A tryptophan on one of the target's helices, with arginines close by, is the landmark of this site. The target is a leucine rich repeat variant from Actinomycetes, possibly one domain of it, and the binder is a 73-residue helical minibinder. All structures and outcomes here are computed, so treat them as plausible predictions that no experiment has checked.

Target: MSTPADHLALASAEKDSTVLRRLAHSPYPFVWQALAANPHTPPSALLDLSAARDSSWNDNRLLRLLAEHPAADATVLRAVRDAVAEKLEEGERPFAAVLALADRPELEAETVRSLGNLAGPRLVYAACSPRD

Starting binder: MMSREEREFRKDELLARIAFLESNIKEAEADFAEFYRRSIGELDEADYREFKKIMRELREKLRKYEAELRRLS

Structure prediction before any mutation:
């Protein structure tokens, strides 16, 4: 039985898409975040991760990482957009994920405007402020 | 009835989840402090509500895992 540490090590360093796809079904949010940060993670695994849930903090962080991922195709980005919109409608403020989606040319301008309307100007303003 | 092997695996899992939650709480506090600084102290009620919700969820999960770990120990 592999340990949580074994899963994390593989998620961080592995390049084999078959192994990475299997790890996307791990029950550990720290593995999900490692997969979302691994440039070798394939789109099918990214799509599975877009539905993974743990807590408001970890969900929002995961969705941001998926929106920024170099392998995220239009299907993945639309799934992330839908998840972010749902969270905004529930009163959450996943501002980093909203900004990351807004930077993706694969999403239509109307889709991005719709997210901005849900997020409100205050949240968007704070997310766009320089971080130093 | 949980075997010795299953109990030890779950204890390892809980320790990893607890450590991750403790890190999440510190990171969320730091992130909110930075968000406040970047907003020049002009946060509204929704910003505070979101932060309180995040902290409540993280602390509740932490308490649940800690309680389970105690039961297995």

That tryptophan is target W57, and the binder surrounds it with N24, A28 and D31 from helix 1 and I54 and L58 from helix 2. Each mutant is compared with the reference, meaning the best design so far, initially the starting binder. Edits always refer to binder positions.

E13I/N24L/R37H/E42Y is computed to be strongly unfavorable. The model cannot place this mutant reliably, so there are no new contacts to read. In the reference, N24 lies against target W57 and hydrogen bonds to target N58, a bond leucine cannot make. R37 also had a salt bridge to target D132, and E13 rested on target P4 and Y28, so blame can't be assigned.

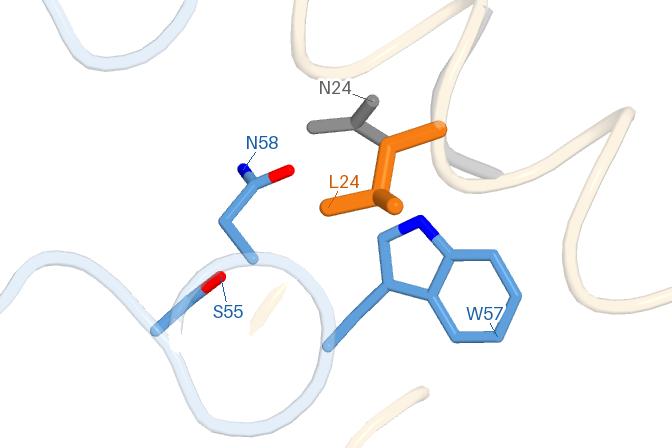
N24L laid onto the reference pose near target S55, W57 and N58, with the old side chain gray, the new one orange and target residues blue. Throughout, dashed lines are the polar contacts of just the one model drawn; only those that persist from model to model count as bonds in the text.

D47E comes out neutral. The longer acid in helix 2 keeps the salt bridge to target R122 and adds some contact with that side chain. Either length apparently serves, and D47 stays.

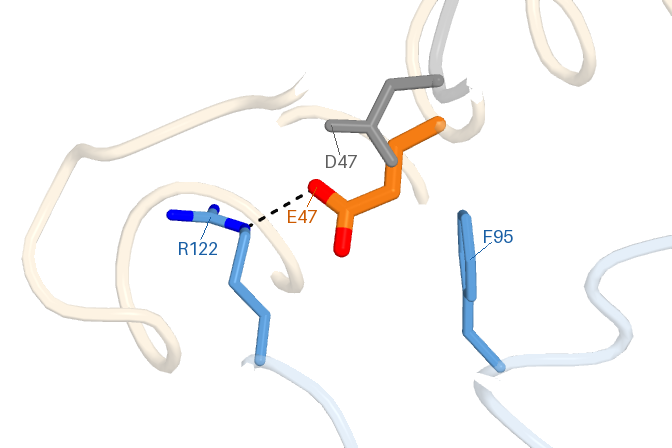
D47E beside target F95 and R122.

For E27P, the computed effect is strongly unfavorable, and no dependable binding pose emerges. E27 only grazes target W57 and R61, so the likelier cause is the backbone: proline lacks the amide hydrogen a helix needs and could distort helix 1 right beside the tryptophan.

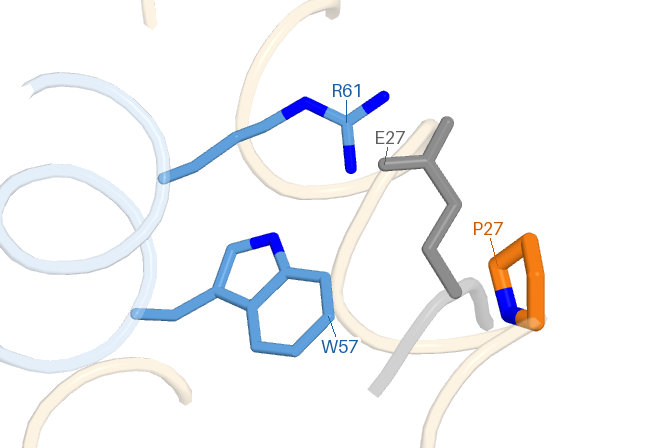
E27P laid onto the reference pose near target W57 and R61.

E34F/E50K is computed to be unfavorable. Lysine removes the like-charge pairing between E50 and target E92, but is left touching only target R93, another positive residue, which may just swap one repulsion for another. F34 finds no lasting partner, and binder R38 loses contact with target R131. Either edit could be responsible.

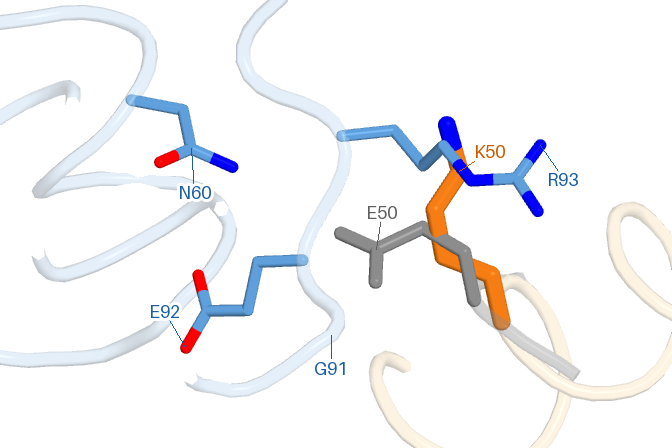
E50K among target N60, G91, E92 and R93.

F20W, too, is computed to be unfavorable. F20 in helix 1 sits against target P29, F30 and N58. Tryptophan keeps those neighbors and adds a hydrogen bond to target Q33, so the local contacts don't explain the result. Perhaps the larger ring shifts how the helix sits.

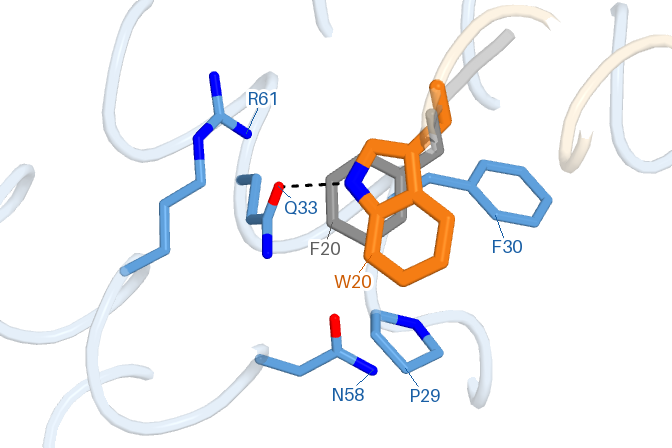
F20W near target P29, F30, Q33, N58 and R61, with the old binder laid onto the new pose.

With D31E/A46G, the computed change is strongly favorable. Locally little differs: E31 leans on target W57 as D31 did, and position 46 still only brushes target R93. Elsewhere, binder D44 gains a salt bridge to target R93, F35 reaches target Y125, and A16 reaches target P4. The longer acid or the more flexible glycine may let the binder settle better, but neither is tested alone. Both carry forward in the new reference.

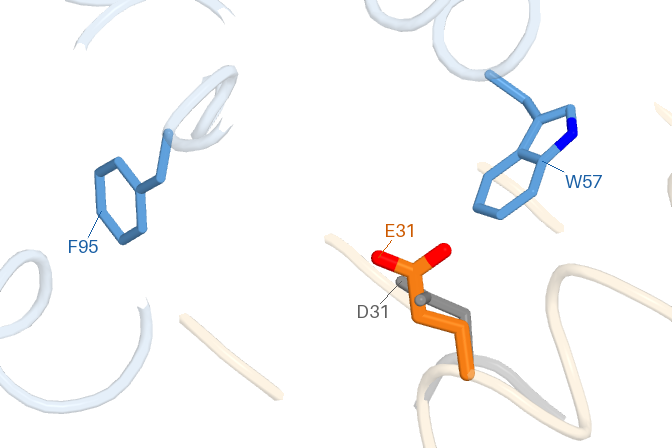
D31E next to target W57 and F95.

R17K/E42Q/K53V/E57W is computed to be unfavorable by a wide margin. R17 gives up its hydrogen bond to the backbone of target P27 and its contact with target Y28, with the lysine lying on target F30 instead. In helix 2, K53 and E57 both lose hydrogen bonds to target S56, and K53 its salt bridge to target E92. Q42 keeps the backbone bond to target R122. The new tryptophan does meet target W57, but binder N24 loses its bond to target N58. Together, these polar losses probably outweigh the added aromatic contact.

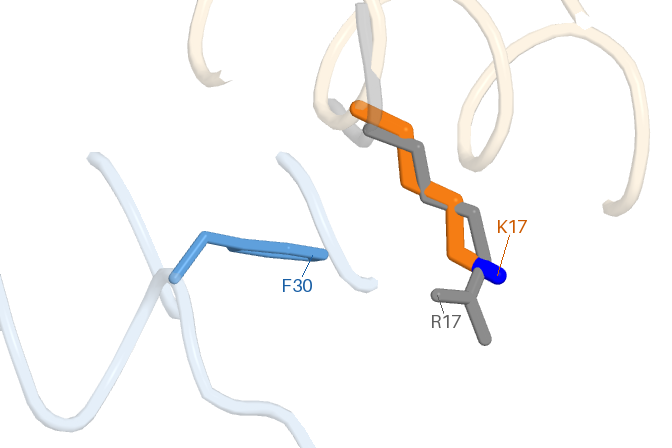
R17K beside target F30, with the old binder laid onto the new pose.

E50Y is computed to be favorable and becomes the reference. The glutamate sat uncomfortably near target E92. Tyrosine removes that charge, rests against target E92 and R93, and hydrogen bonds to target N60, E92 and the backbone of R93. A neutral ring with a polar tip seems well matched to a patch holding both charges. Binder F35 also picks up target F95.

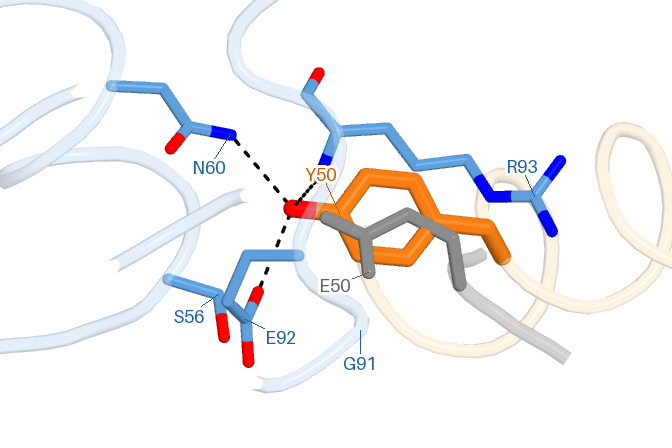
E50Y among target S56, N60, G91, E92 and R93.

D44T makes essentially no computed difference. This loop position loses its salt bridge to target R93, while binder E27 gains contact with target R61. The bridge looks dispensable in this background, though D44 is retained.

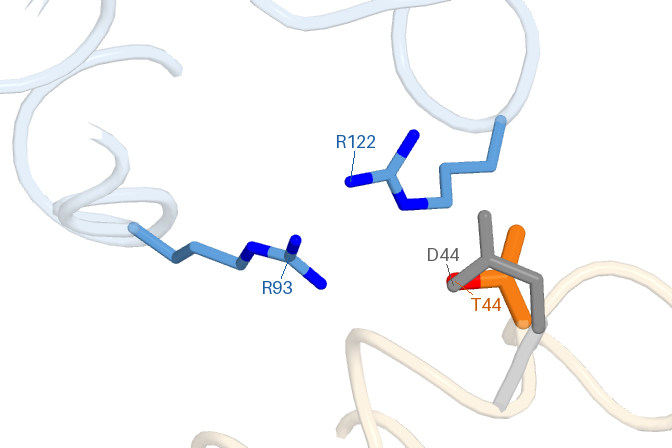
D44T near target R93 and R122.

Changing E13 alone, as E13F, is computed to be unfavorable. Both side chains touch target P4 and Y28, but only glutamate hydrogen bonds to the tyrosine, and binder R17 also loses Y28 in the mutant. This edge of the site seems to prefer a polar partner to extra hydrophobic bulk.

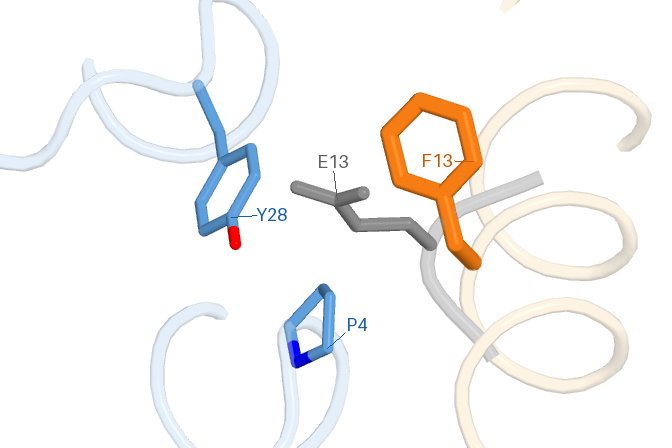
E13F against target P4 and Y28.

The pair F9M/L43W gives an unfavorable computed result. Near the start of helix 1, position 9 trades target P4 for target M1, at the presumably mobile chain end, and the bond from binder E13 to target Y28 disappears. In the loop, W43 only skims target R122, as leucine did, so its bulk buys no visible contact.

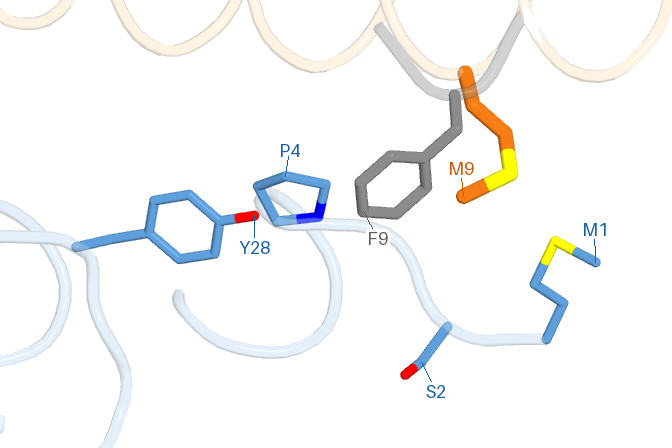
F9M near target M1, S2, P4 and Y28.

E13I/N24F/E27Y/Y50L is computed to be very unfavorable, leaving the binder's placement uncertain. The replaced residues made polar links along the interface: E13 to target Y28, N24 to target N58, E27 to target R61, and Y50 to target N60, E92 and R93. Losing them together is a plausible cause, with no single culprit identifiable.

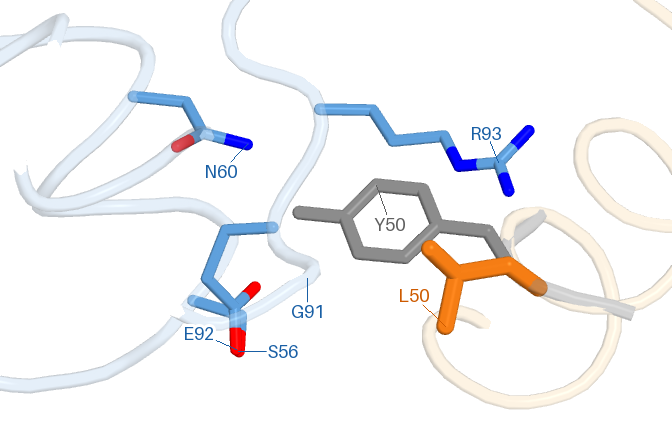
Y50L laid onto the reference pose among target S56, N60, G91, E92 and R93.

E27N/F35L/S39T/S73T is computed to be favorable, and all four edits pass into the new reference. N27 still touches target R61 but gives up the salt bridge, which binder E31 now makes, while E34 pairs with target R64. L35 keeps target F95 and lets go of L123, and binder R38 settles against target L99. T39 is only marginally near target R122 and L123, and T73 has no regular partner. The gain may come from better pairing of the helix 1 acids with the arginines, though no edit is isolated.

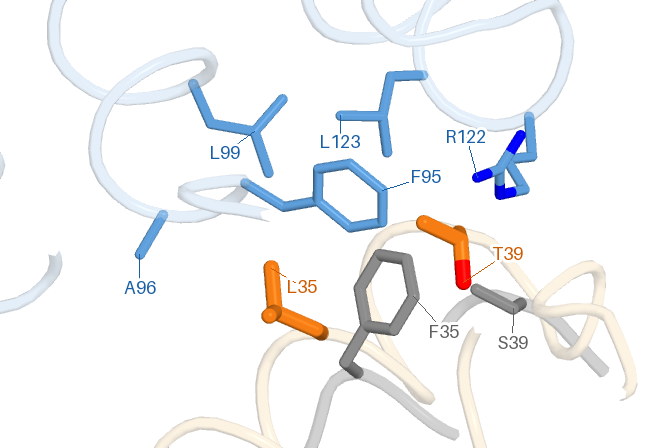
F35L and S39T near target F95, A96, L99, R122 and L123.

A16V/E22K leaves the prediction about level, so the reference stands. Valine keeps target F30 and adds target A5, while position 22 stays out of the interface with either charge. A slightly larger side chain seems tolerated at 16.

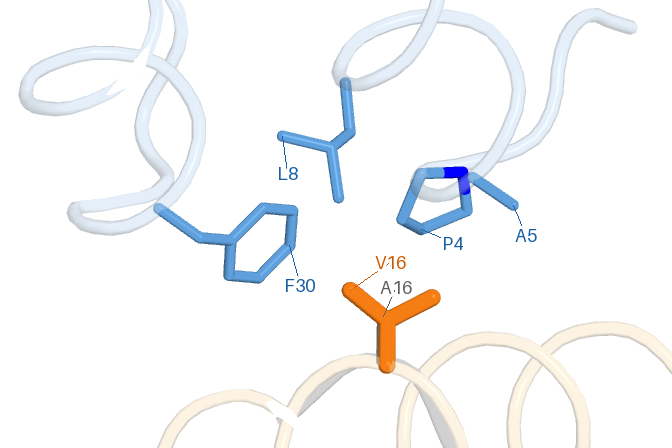
A16V near target P4, A5, L8 and F30.

For A28E/R38A/L43A/K61M, the computed outcome is unfavorable. The alanines largely give up the contact of R38 with target L99 and lose that of L43 with target F95, and binder D47 loses F95 too. E28 still touches target W57, but binder E31 no longer does. K61 had little contact to lose. Uncovering the hydrophobic patch is a reasonable explanation, though a new charge beside the tryptophan could contribute.

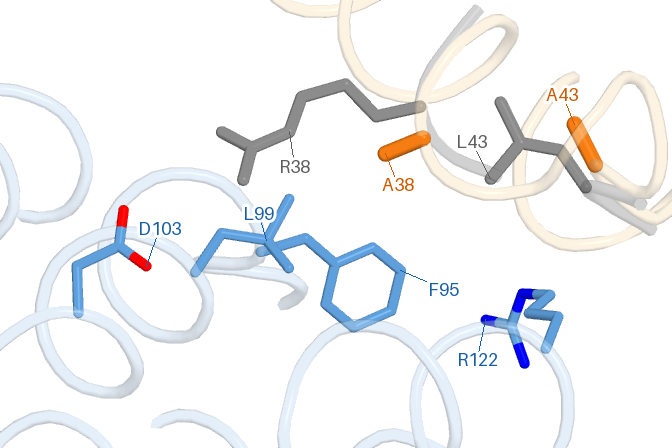
R38A and L43A near target F95, L99, D103 and R122.

T39D/L43H/D44A/Y50L is computed to be unfavorable as well. L50 retains contact with target R93 but none of tyrosine's hydrogen bonds. A44 drops the salt bridges to target R93 and R122, and D39 finds no partner. H43 gains a hydrogen bond to target R122 while leaving target F95, which apparently does not make up for the rest.

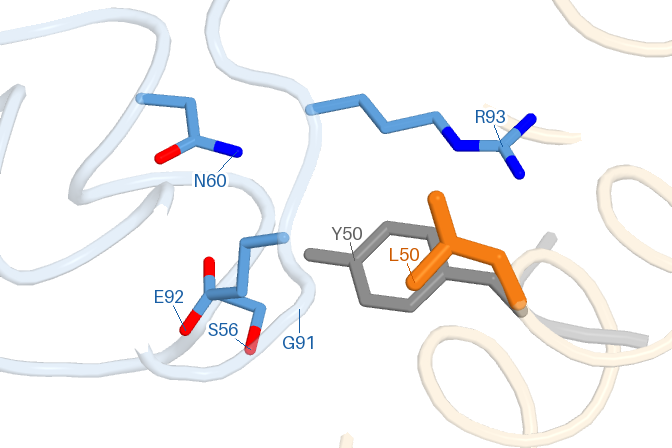
Y50L among target S56, N60, G91, E92 and R93.

L35K/E42I/D47Q/Y50F yields an unfavorable computed change. F50 keeps a ring against target E92 and R93, but without the hydroxyl the hydrogen bonds go. Q47 loses the salt bridges to target R93 and R122, and both it and K35 lose target F95. Position 42 had hardly any contact to give up. This fits a role for the tyrosine hydroxyl, although the accompanying losses prevent a clean test.

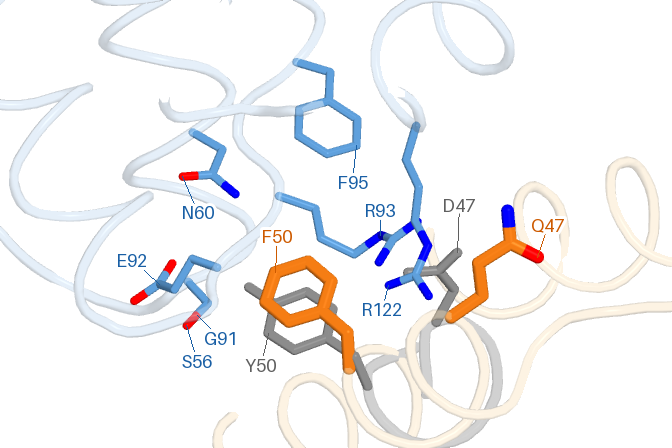
Y50F and D47Q near target S56, N60, G91, E92, R93, F95 and R122.

The best design overall therefore carries E27N/D31E/F35L/S39T/A46G/E50Y/S73T. It is computed to be much more favorable than the start, with a confidently modelled interface.

Final binder: MMSREEREFRKDELLARIAFLESNIKNAEAEFAELYRRTIGELDEGDYRYFKKIMRELREKLRKYEAELRRLT

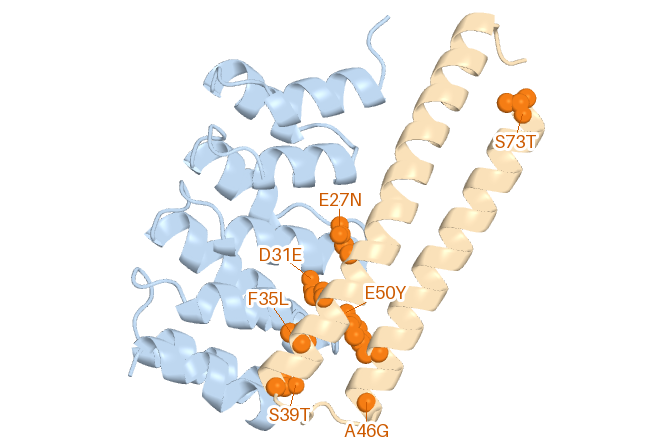
The final complex, with the target pale blue, the binder pale orange and side chains that differ from the start as orange spheres.

The predictions favor a binder that encloses target W57 with N24, a small A28, the stem of E31, and hydrophobic I54 and L58, with N24 also bonding to target N58. Toward the target's N-terminus, they prefer phenylalanine to tryptophan at 20, against target P29 and F30, and glutamate to phenylalanine at 13, beside target Y28. Position 50 has the clearest single-edit gain, favoring a tyrosine that can both rest on and hydrogen bond to the patch around target N60, E92 and R93.

With support mostly from combined edits, they also favor acids at 31 and 34 for target R61 and R64, an acid at 47 for target R93 and R122, and nonpolar cover for target F95 and L99 from L35, L43 and the long stem of R38. Positions 16, 22 and 44 look more forgiving. The changes to avoid are proline within helix 1, trimming the side chains over the hydrophobic patch, and exchanging hydrogen-bonding residues for hydrophobic bulk.